Biochemist: What surface does this minibinder cover on its target, the DUF3303 domain-containing protein from Nitrososphaerota?

The target sequence is: MALFGIFATHSPESCPLNNKQSRDTFVQIDEKLKAATAKHNITNIVGFYMSVLEHQWVIIVEANNAHDIETMCIEAGISAFNTVKIVPLNNFDVVMKRIKGS

The 93-residue starting binder is: SNYEIDELPPGVSEMVRSAYKVVLKRLRELLKELGLDPKDAKLQGIFEFIDMDSGDRVVLFTLQYKDPKYAFRMLFVYNVDRDKIKIFRIPLQ

A model of the two together, with the target as the first chain:
Amino acid sequence: MALFGIFATHSPESCPLNNKQSRDTFVQIDEKLKAATAKHNITNIVGFYMSVLEHQWVIIVEANNAHDIETMCIEAGISAFNTVKIVPLNNFDVVMKRIKGS
Amino acid sequence: SNYEIDELPPGVSEMVRSAYKVVLKRLRELLKELGLDPKDAKLQGIFEFIDMDSGDRVVLFTLQYKDPKYAFRMLFVYNVDRDKIKIFRIPLQ
């Protein structure tokens, strides 16, 4: 089990504010995301951050591998209007606490 | 963009300036503990977000550390409303 960052970006044309199809997906995103994470063994959503003005989402998850996350993003509808980049992460706060004796 | 860590881009809000003071202090502490020189770190990006679970204001700072031996990126996620930082390392490839 490891940490991953999901960096999603969309164009102004595909933004839910400007695109009916994207908006229809977006209004259901909480339910779709919950179902897709459970189905694909995404064990925890550490953070879900959205910038409407920057057309960006950042989702930090605990998962077993990037392939499961990719499939989750497709099935949740995130990849339908976002370009998704999945990047492995390390939690610096945990590492630093261990070094300093917490 | 690549700014020196002591220089913010022009036009950032007072909220971002205050957030960065907190992040920069923690960055310097982190690099010192790792035996790394803060002069080799650059600020790459500043992004204002909303935490979808809480509605809290969040500022993401992306930084790159690079010297002859090491290269990695750092993601600082600062929750403005709770005064909390999460820090992640992203290995450069």

Structural biologist: It covers part of a beta sheet, with neighbouring loops and a helix. The structures are computed, and every shift in binding is a prediction model's assessment of that variant's interface, with nothing measured. Each step alters the best binder so far, which we call the reference.

Biochemist: The first step is F88N. In the binder's fourth strand, Phe88 rests against target Leu3, Ile60 and Leu89. What happens?

Structural biologist: Predicted binding is far weaker. Asn88 keeps only Leu89, and binder Arg89 loses a hydrogen bond to target Asn90. A small polar amide probably covers this hydrophobic patch poorly.

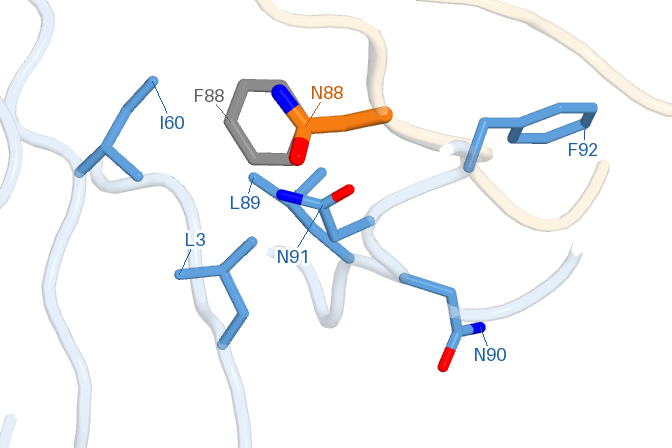
F88N near target Leu3, Ile60 and Leu89, with the old side chain gray, the new one orange and target residues blue. Dashes in these pictures mark polar contacts in a single prediction; the description keeps to bonds found in a majority of the models.

Biochemist: And V77A, where the third-strand valine touches target Tyr49?

Structural biologist: It ranks lower. Alanine hardly reaches the ring, and although binder Leu60 now meets that tyrosine, this apparently does not replace the valine's packing.

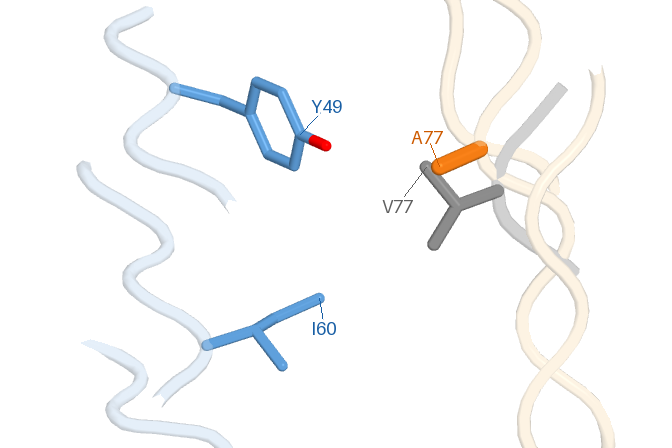
V77A beside target Tyr49 and Ile60.

Biochemist: Next is I50W+I87K. Ile50, in the first strand, pairs its backbone with target Met50. Ile87, in the fourth, has both packing and a backbone hydrogen bond with target Phe92.

Structural biologist: Predicted binding is essentially unchanged, so neither is kept. Trp50 preserves the backbone pairing, while Lys87 still touches Phe92 without the hydrogen bond. Binder Met52 also picks up target Tyr49. Lysine's hydrocarbon stem may stand in for isoleucine.

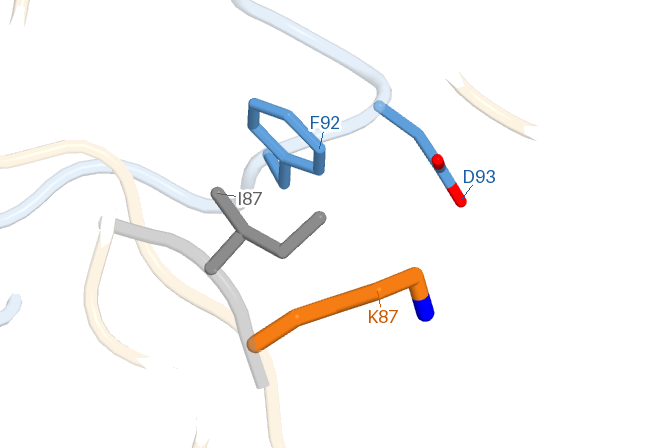
I87K beside target Phe92 and Asp93.

Biochemist: What about F88K, replacing the ring that lies on target Leu3, Ile60 and Leu89?

Structural biologist: That is a large predicted loss. The variant cannot be placed reliably on the target, so its contacts are unknown. Burying a charge among those hydrophobic residues would plausibly be costly.

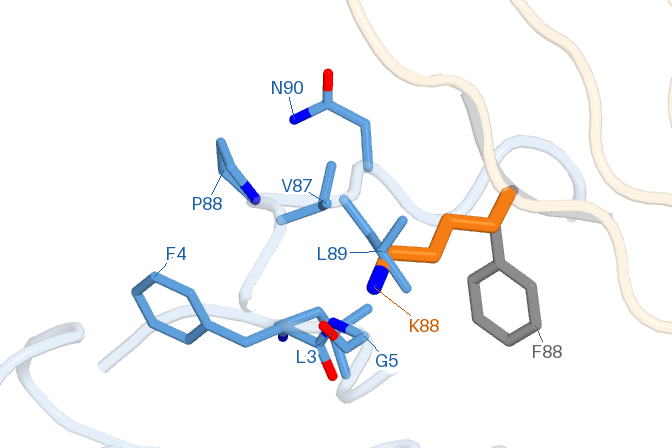
F88K laid onto the reference's pose, near target Leu3, Val87 and Leu89.

Biochemist: L75E alters a third-strand leucine that only grazes target Ile60. Does it matter?

Structural biologist: The change is predicted to destabilize the complex. Glu75 finds no consistent partner, and binder Leu60 loses target Val58. A carboxylate may be unwelcome beside this nonpolar part of the sheet.

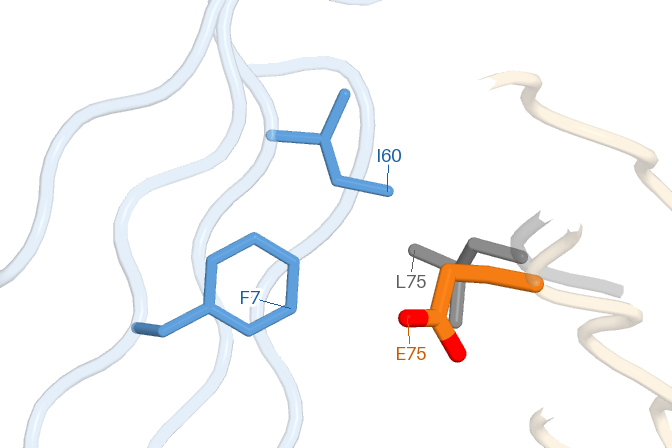
L75E with target Phe7 and Ile60.

Biochemist: How does I87Y fare, at the isoleucine that meets target Phe92?

Structural biologist: It ranks about level with the reference. Tyr87 still lies against Phe92, though the backbone bond goes, as does a hydrogen bond from binder Arg89 to target Asn90. As with lysine, retaining the packing may be enough.

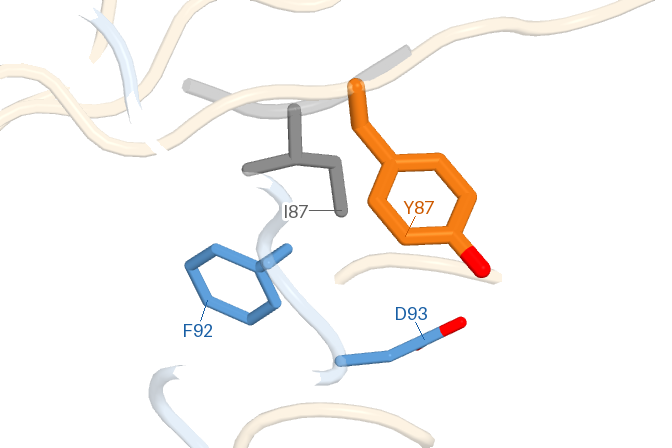
I87Y next to target Phe92 and Asp93.

Biochemist: F88I puts a different hydrophobic residue where phenylalanine contacts target Leu3, Ile60 and Leu89.

Structural biologist: Predicted binding is sharply reduced. Ile88 holds Ile60 and Leu89 but misses Leu3, suggesting that the ring's reach and shape matter as well as its hydrophobicity.

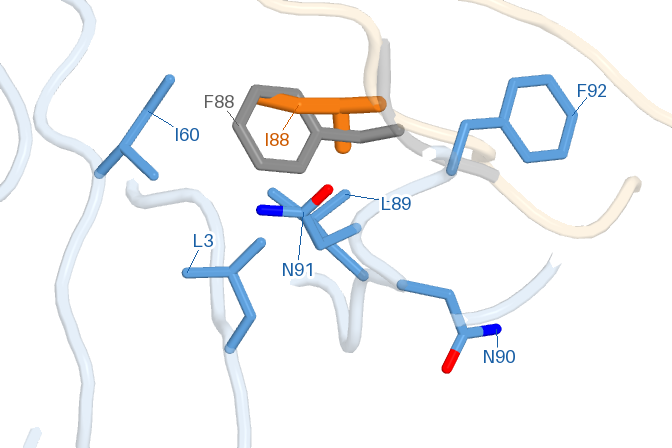
F88I among target Leu3, Ile60 and Leu89.

Biochemist: And F88V, over the same three target residues?

Structural biologist: It ranks far lower. Val88 reaches only Leu89. Binder Leu60 also loses target Val58, and binder Arg89 a hydrogen bond to target Asn90. Valine seems too small to span the patch, and the starting design remains the reference.

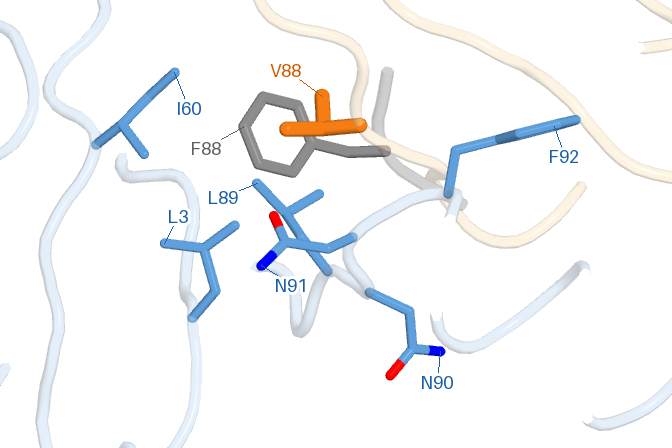
F88V with target Leu3, Ile60 and Leu89.

Biochemist: Then F49A. In the binder's first strand, Phe49 contacts target Tyr49, Met50, Ser51, Gln56 and Val58.

Structural biologist: Predicted binding is stronger, and this becomes the reference. Ala49 keeps just Tyr49 and Met50, but binder Phe47 now settles against target Ser51 and Glu54, and binder Glu33 forms a salt bridge with target Lys100. Removing the bulky ring may let the binder seat better, so a residue with many contacts is not necessarily a good fit.

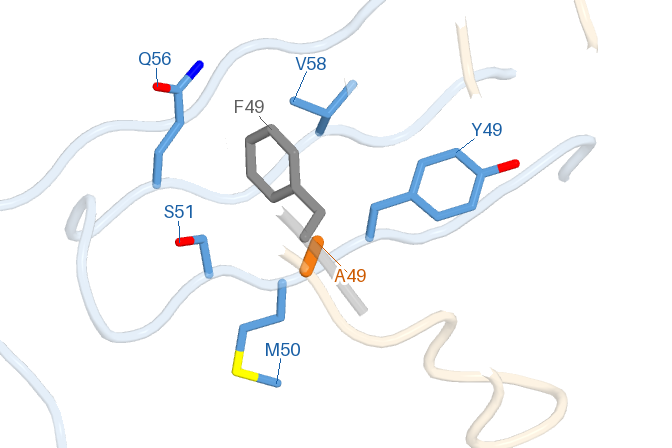
F49A facing target Tyr49, Met50, Ser51, Gln56 and Val58.

Biochemist: What of L34S? In this reference, Leu34 of the binder's first helix touches target Phe92, Met96 and Ile99.

Structural biologist: There is no clear predicted gain or loss. Ser34 retains only Met96. Binder Glu33 trades its contact with target Met96 and its salt bridge for a backbone hydrogen bond with target Lys100. The leucine's packing appears dispensable.

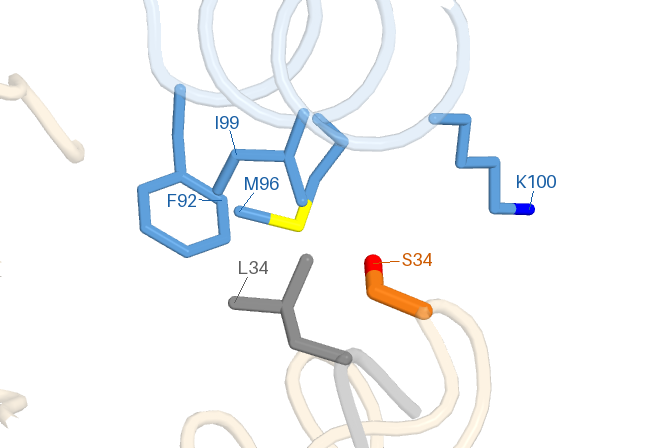
L34S near target Phe92, Met96, Ile99 and Lys100.

Biochemist: And L34F, enlarging that same leucine against the target helix?

Structural biologist: Predicted binding is again about the same. Phe34 meets target Met96, Lys97 and Lys100, with a backbone hydrogen bond to the last, while binder Glu33 loses its Met96 contact and salt bridge. This region seems able to rearrange around small or large residues.

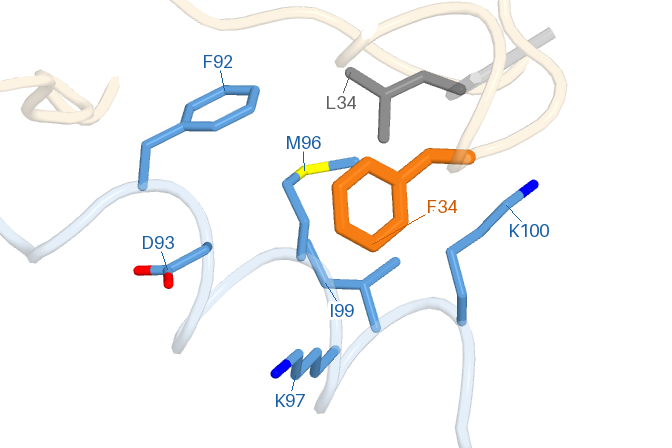
L34F alongside target Met96, Lys97 and Lys100.

Biochemist: L30Y is on the same binder helix, where Leu30 leans on target Phe92.

Structural biologist: The ranking hardly moves. Tyr30 also leans on Phe92, probably doing the leucine's job. The salt bridge from binder Glu33 to target Lys100 disappears again, which suggests it contributes little. None of these helix changes is kept.

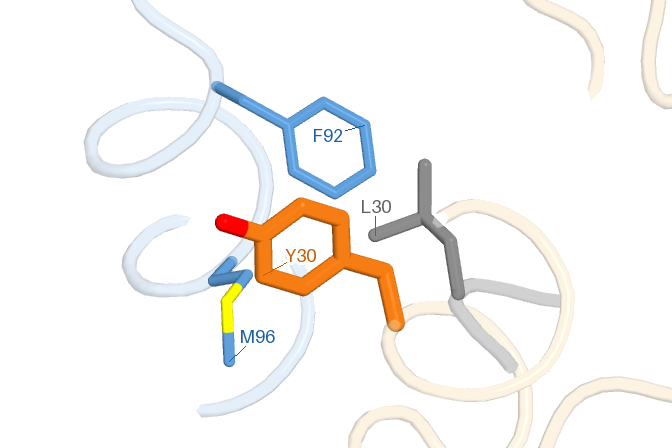
L30Y beside target Phe92 and Met96.

Biochemist: R89E reverses a charge in the fourth strand. Arg89 pairs its backbone with target Asn90 and touches target Phe92 and Val95.

Structural biologist: It is predicted to stabilize the complex and joins F49A in the reference. Glu89 keeps the backbone pairing and Val95, adds a hydrogen bond to Asn90, and forms a salt bridge with target Arg98. Both it and binder Leu34 lose Phe92. The likely benefit is placing a negative charge, instead of a positive one, near the target's arginine.

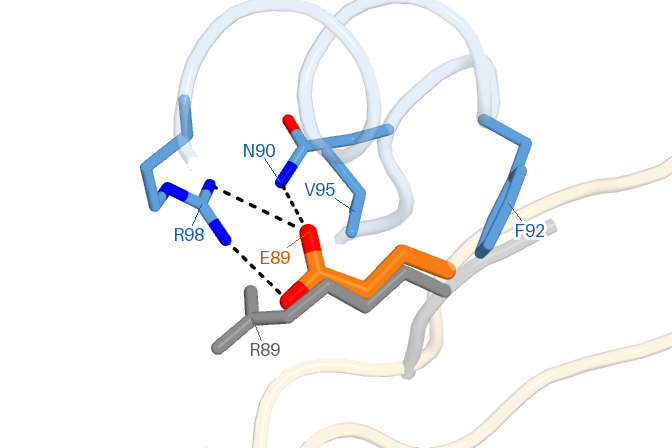
R89E with target Asn90, Phe92, Val95 and Arg98.

Biochemist: What does E89M do, replacing the glutamate that engages target Asn90, Val95 and Arg98?

Structural biologist: Predicted binding is reduced, so glutamate stays. Met89 retains the backbone pairing and lies against Asn90 and Val95, but lacks the salt bridge and extra hydrogen bond. That supports a role for the carboxylate itself.

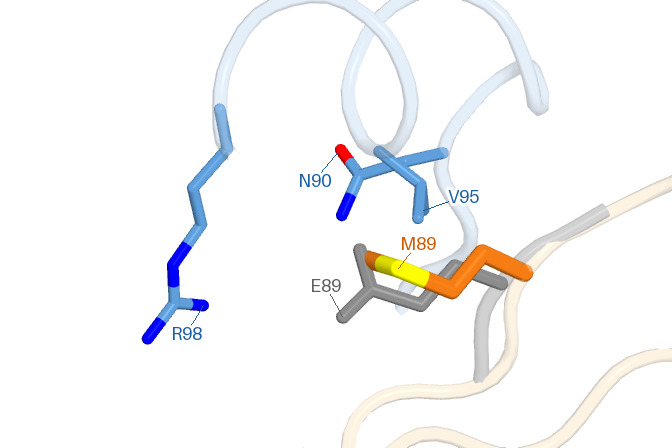
E89M near target Asn90, Val95 and Arg98.

Biochemist: Now F47M+I90L. First-strand Phe47 contacts target Ser51, Glu54, Gln56, Trp57 and Val58, while fourth-strand Ile90 touches target Leu89.

Structural biologist: The pair gives a predicted gain, and both are carried forward. Met47 keeps all those partners except Trp57. Leu90 holds Leu89 and adds target Phe7, and binder Pro91 now meets target Val87. Flexible methionine may fit more easily, or leucine may extend the hydrophobic contact, but their contributions cannot be separated.

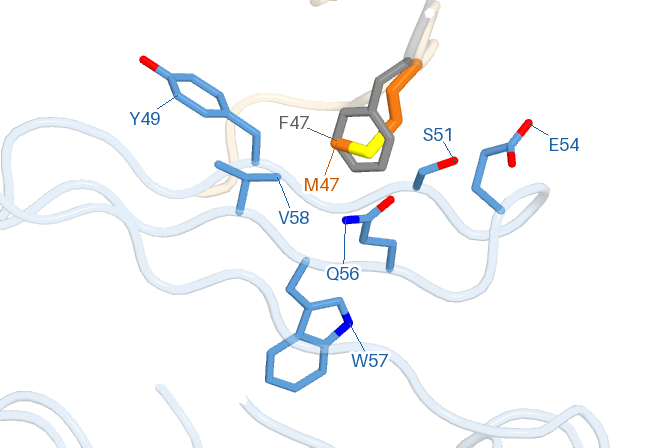
F47M by target Ser51, Glu54, Gln56, Trp57 and Val58.

Biochemist: How about D51V+L75M? First-strand Asp51 lies against target Tyr49, and Leu75 just brushes target Ile60.

Structural biologist: Predicted binding is effectively unchanged, and the reference stands. Val51 still contacts Tyr49, and binder Ala49 and Ile50 gain packing with target Met50. Met75 reaches target Phe7 as binder Leu90 loses it, so part of the new packing may simply be an exchange.

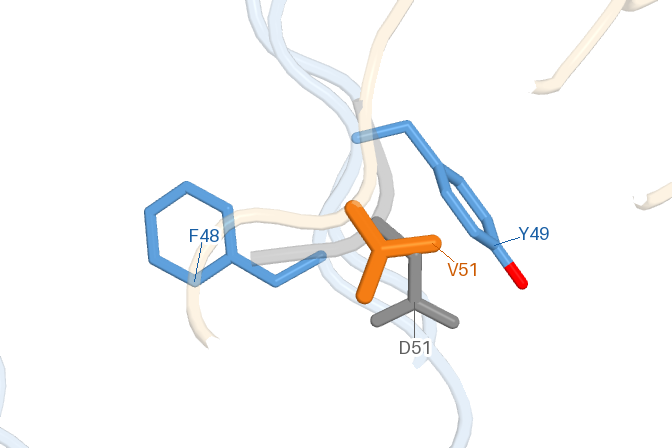
D51V beside target Phe48 and Tyr49.

Biochemist: And P68G, at a binder loop proline with no lasting contact with the target?

Structural biologist: It ranks about the same and is not kept. Glycine finds no regular partner either, presumably because the position lies away from the interface.

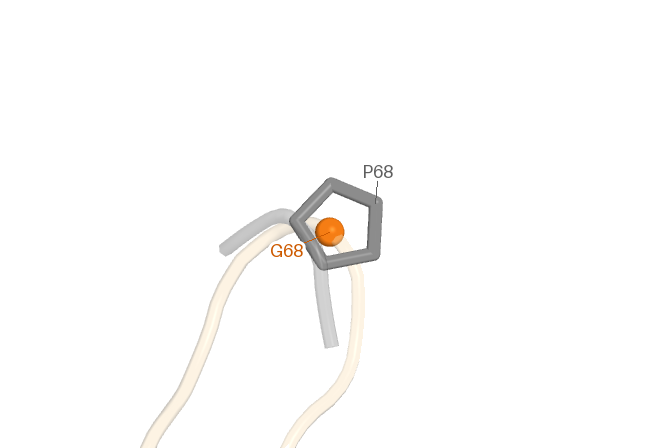
P68G, with no target residue close enough to be drawn.

Biochemist: Which design comes out best overall?

Structural biologist: The one carrying F47M+F49A+R89E+I90L. It ranks far higher than the start, and its interface is predicted with confidence.

Its sequence is: SNYEIDELPPGVSEMVRSAYKVVLKRLRELLKELGLDPKDAKLQGIMEAIDMDSGDRVVLFTLQYKDPKYAFRMLFVYNVDRDKIKIFELPLQ

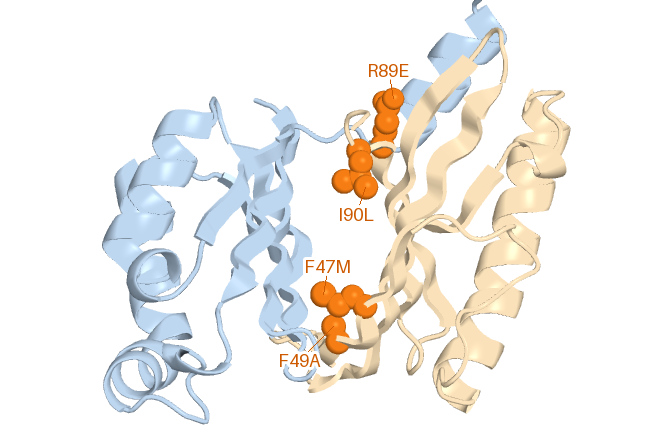
The whole final complex, with the target pale blue, the binder pale orange and side chains that differ from the start as orange spheres.

Biochemist: So what does this target want from a binder?

Structural biologist: The predictions favor two strands held by backbone hydrogen bonds. Binder Ile50 and the nearby loop residue Met52 pair with target Met50 and Phe48, while binder Ile87 and Glu89 pair with target Phe92 and Asn90.

Among binder side chains, they most strongly favor phenylalanine at 88, spanning target Leu3, Ile60 and Leu89. They also prefer glutamate at 89 facing target Arg98, small alanine at 49, and valine's bulk at 77 against target Tyr49. Methionine at 47 and leucine at 90 are favored as a pair. Binder positions 30, 34, 68 and 87 tolerate the alternatives tried.

For predicted binding, avoid a smaller, polar or charged replacement at 88, glutamate at 75, alanine at 77, a bulky ring at 49, and giving up the negative charge at 89.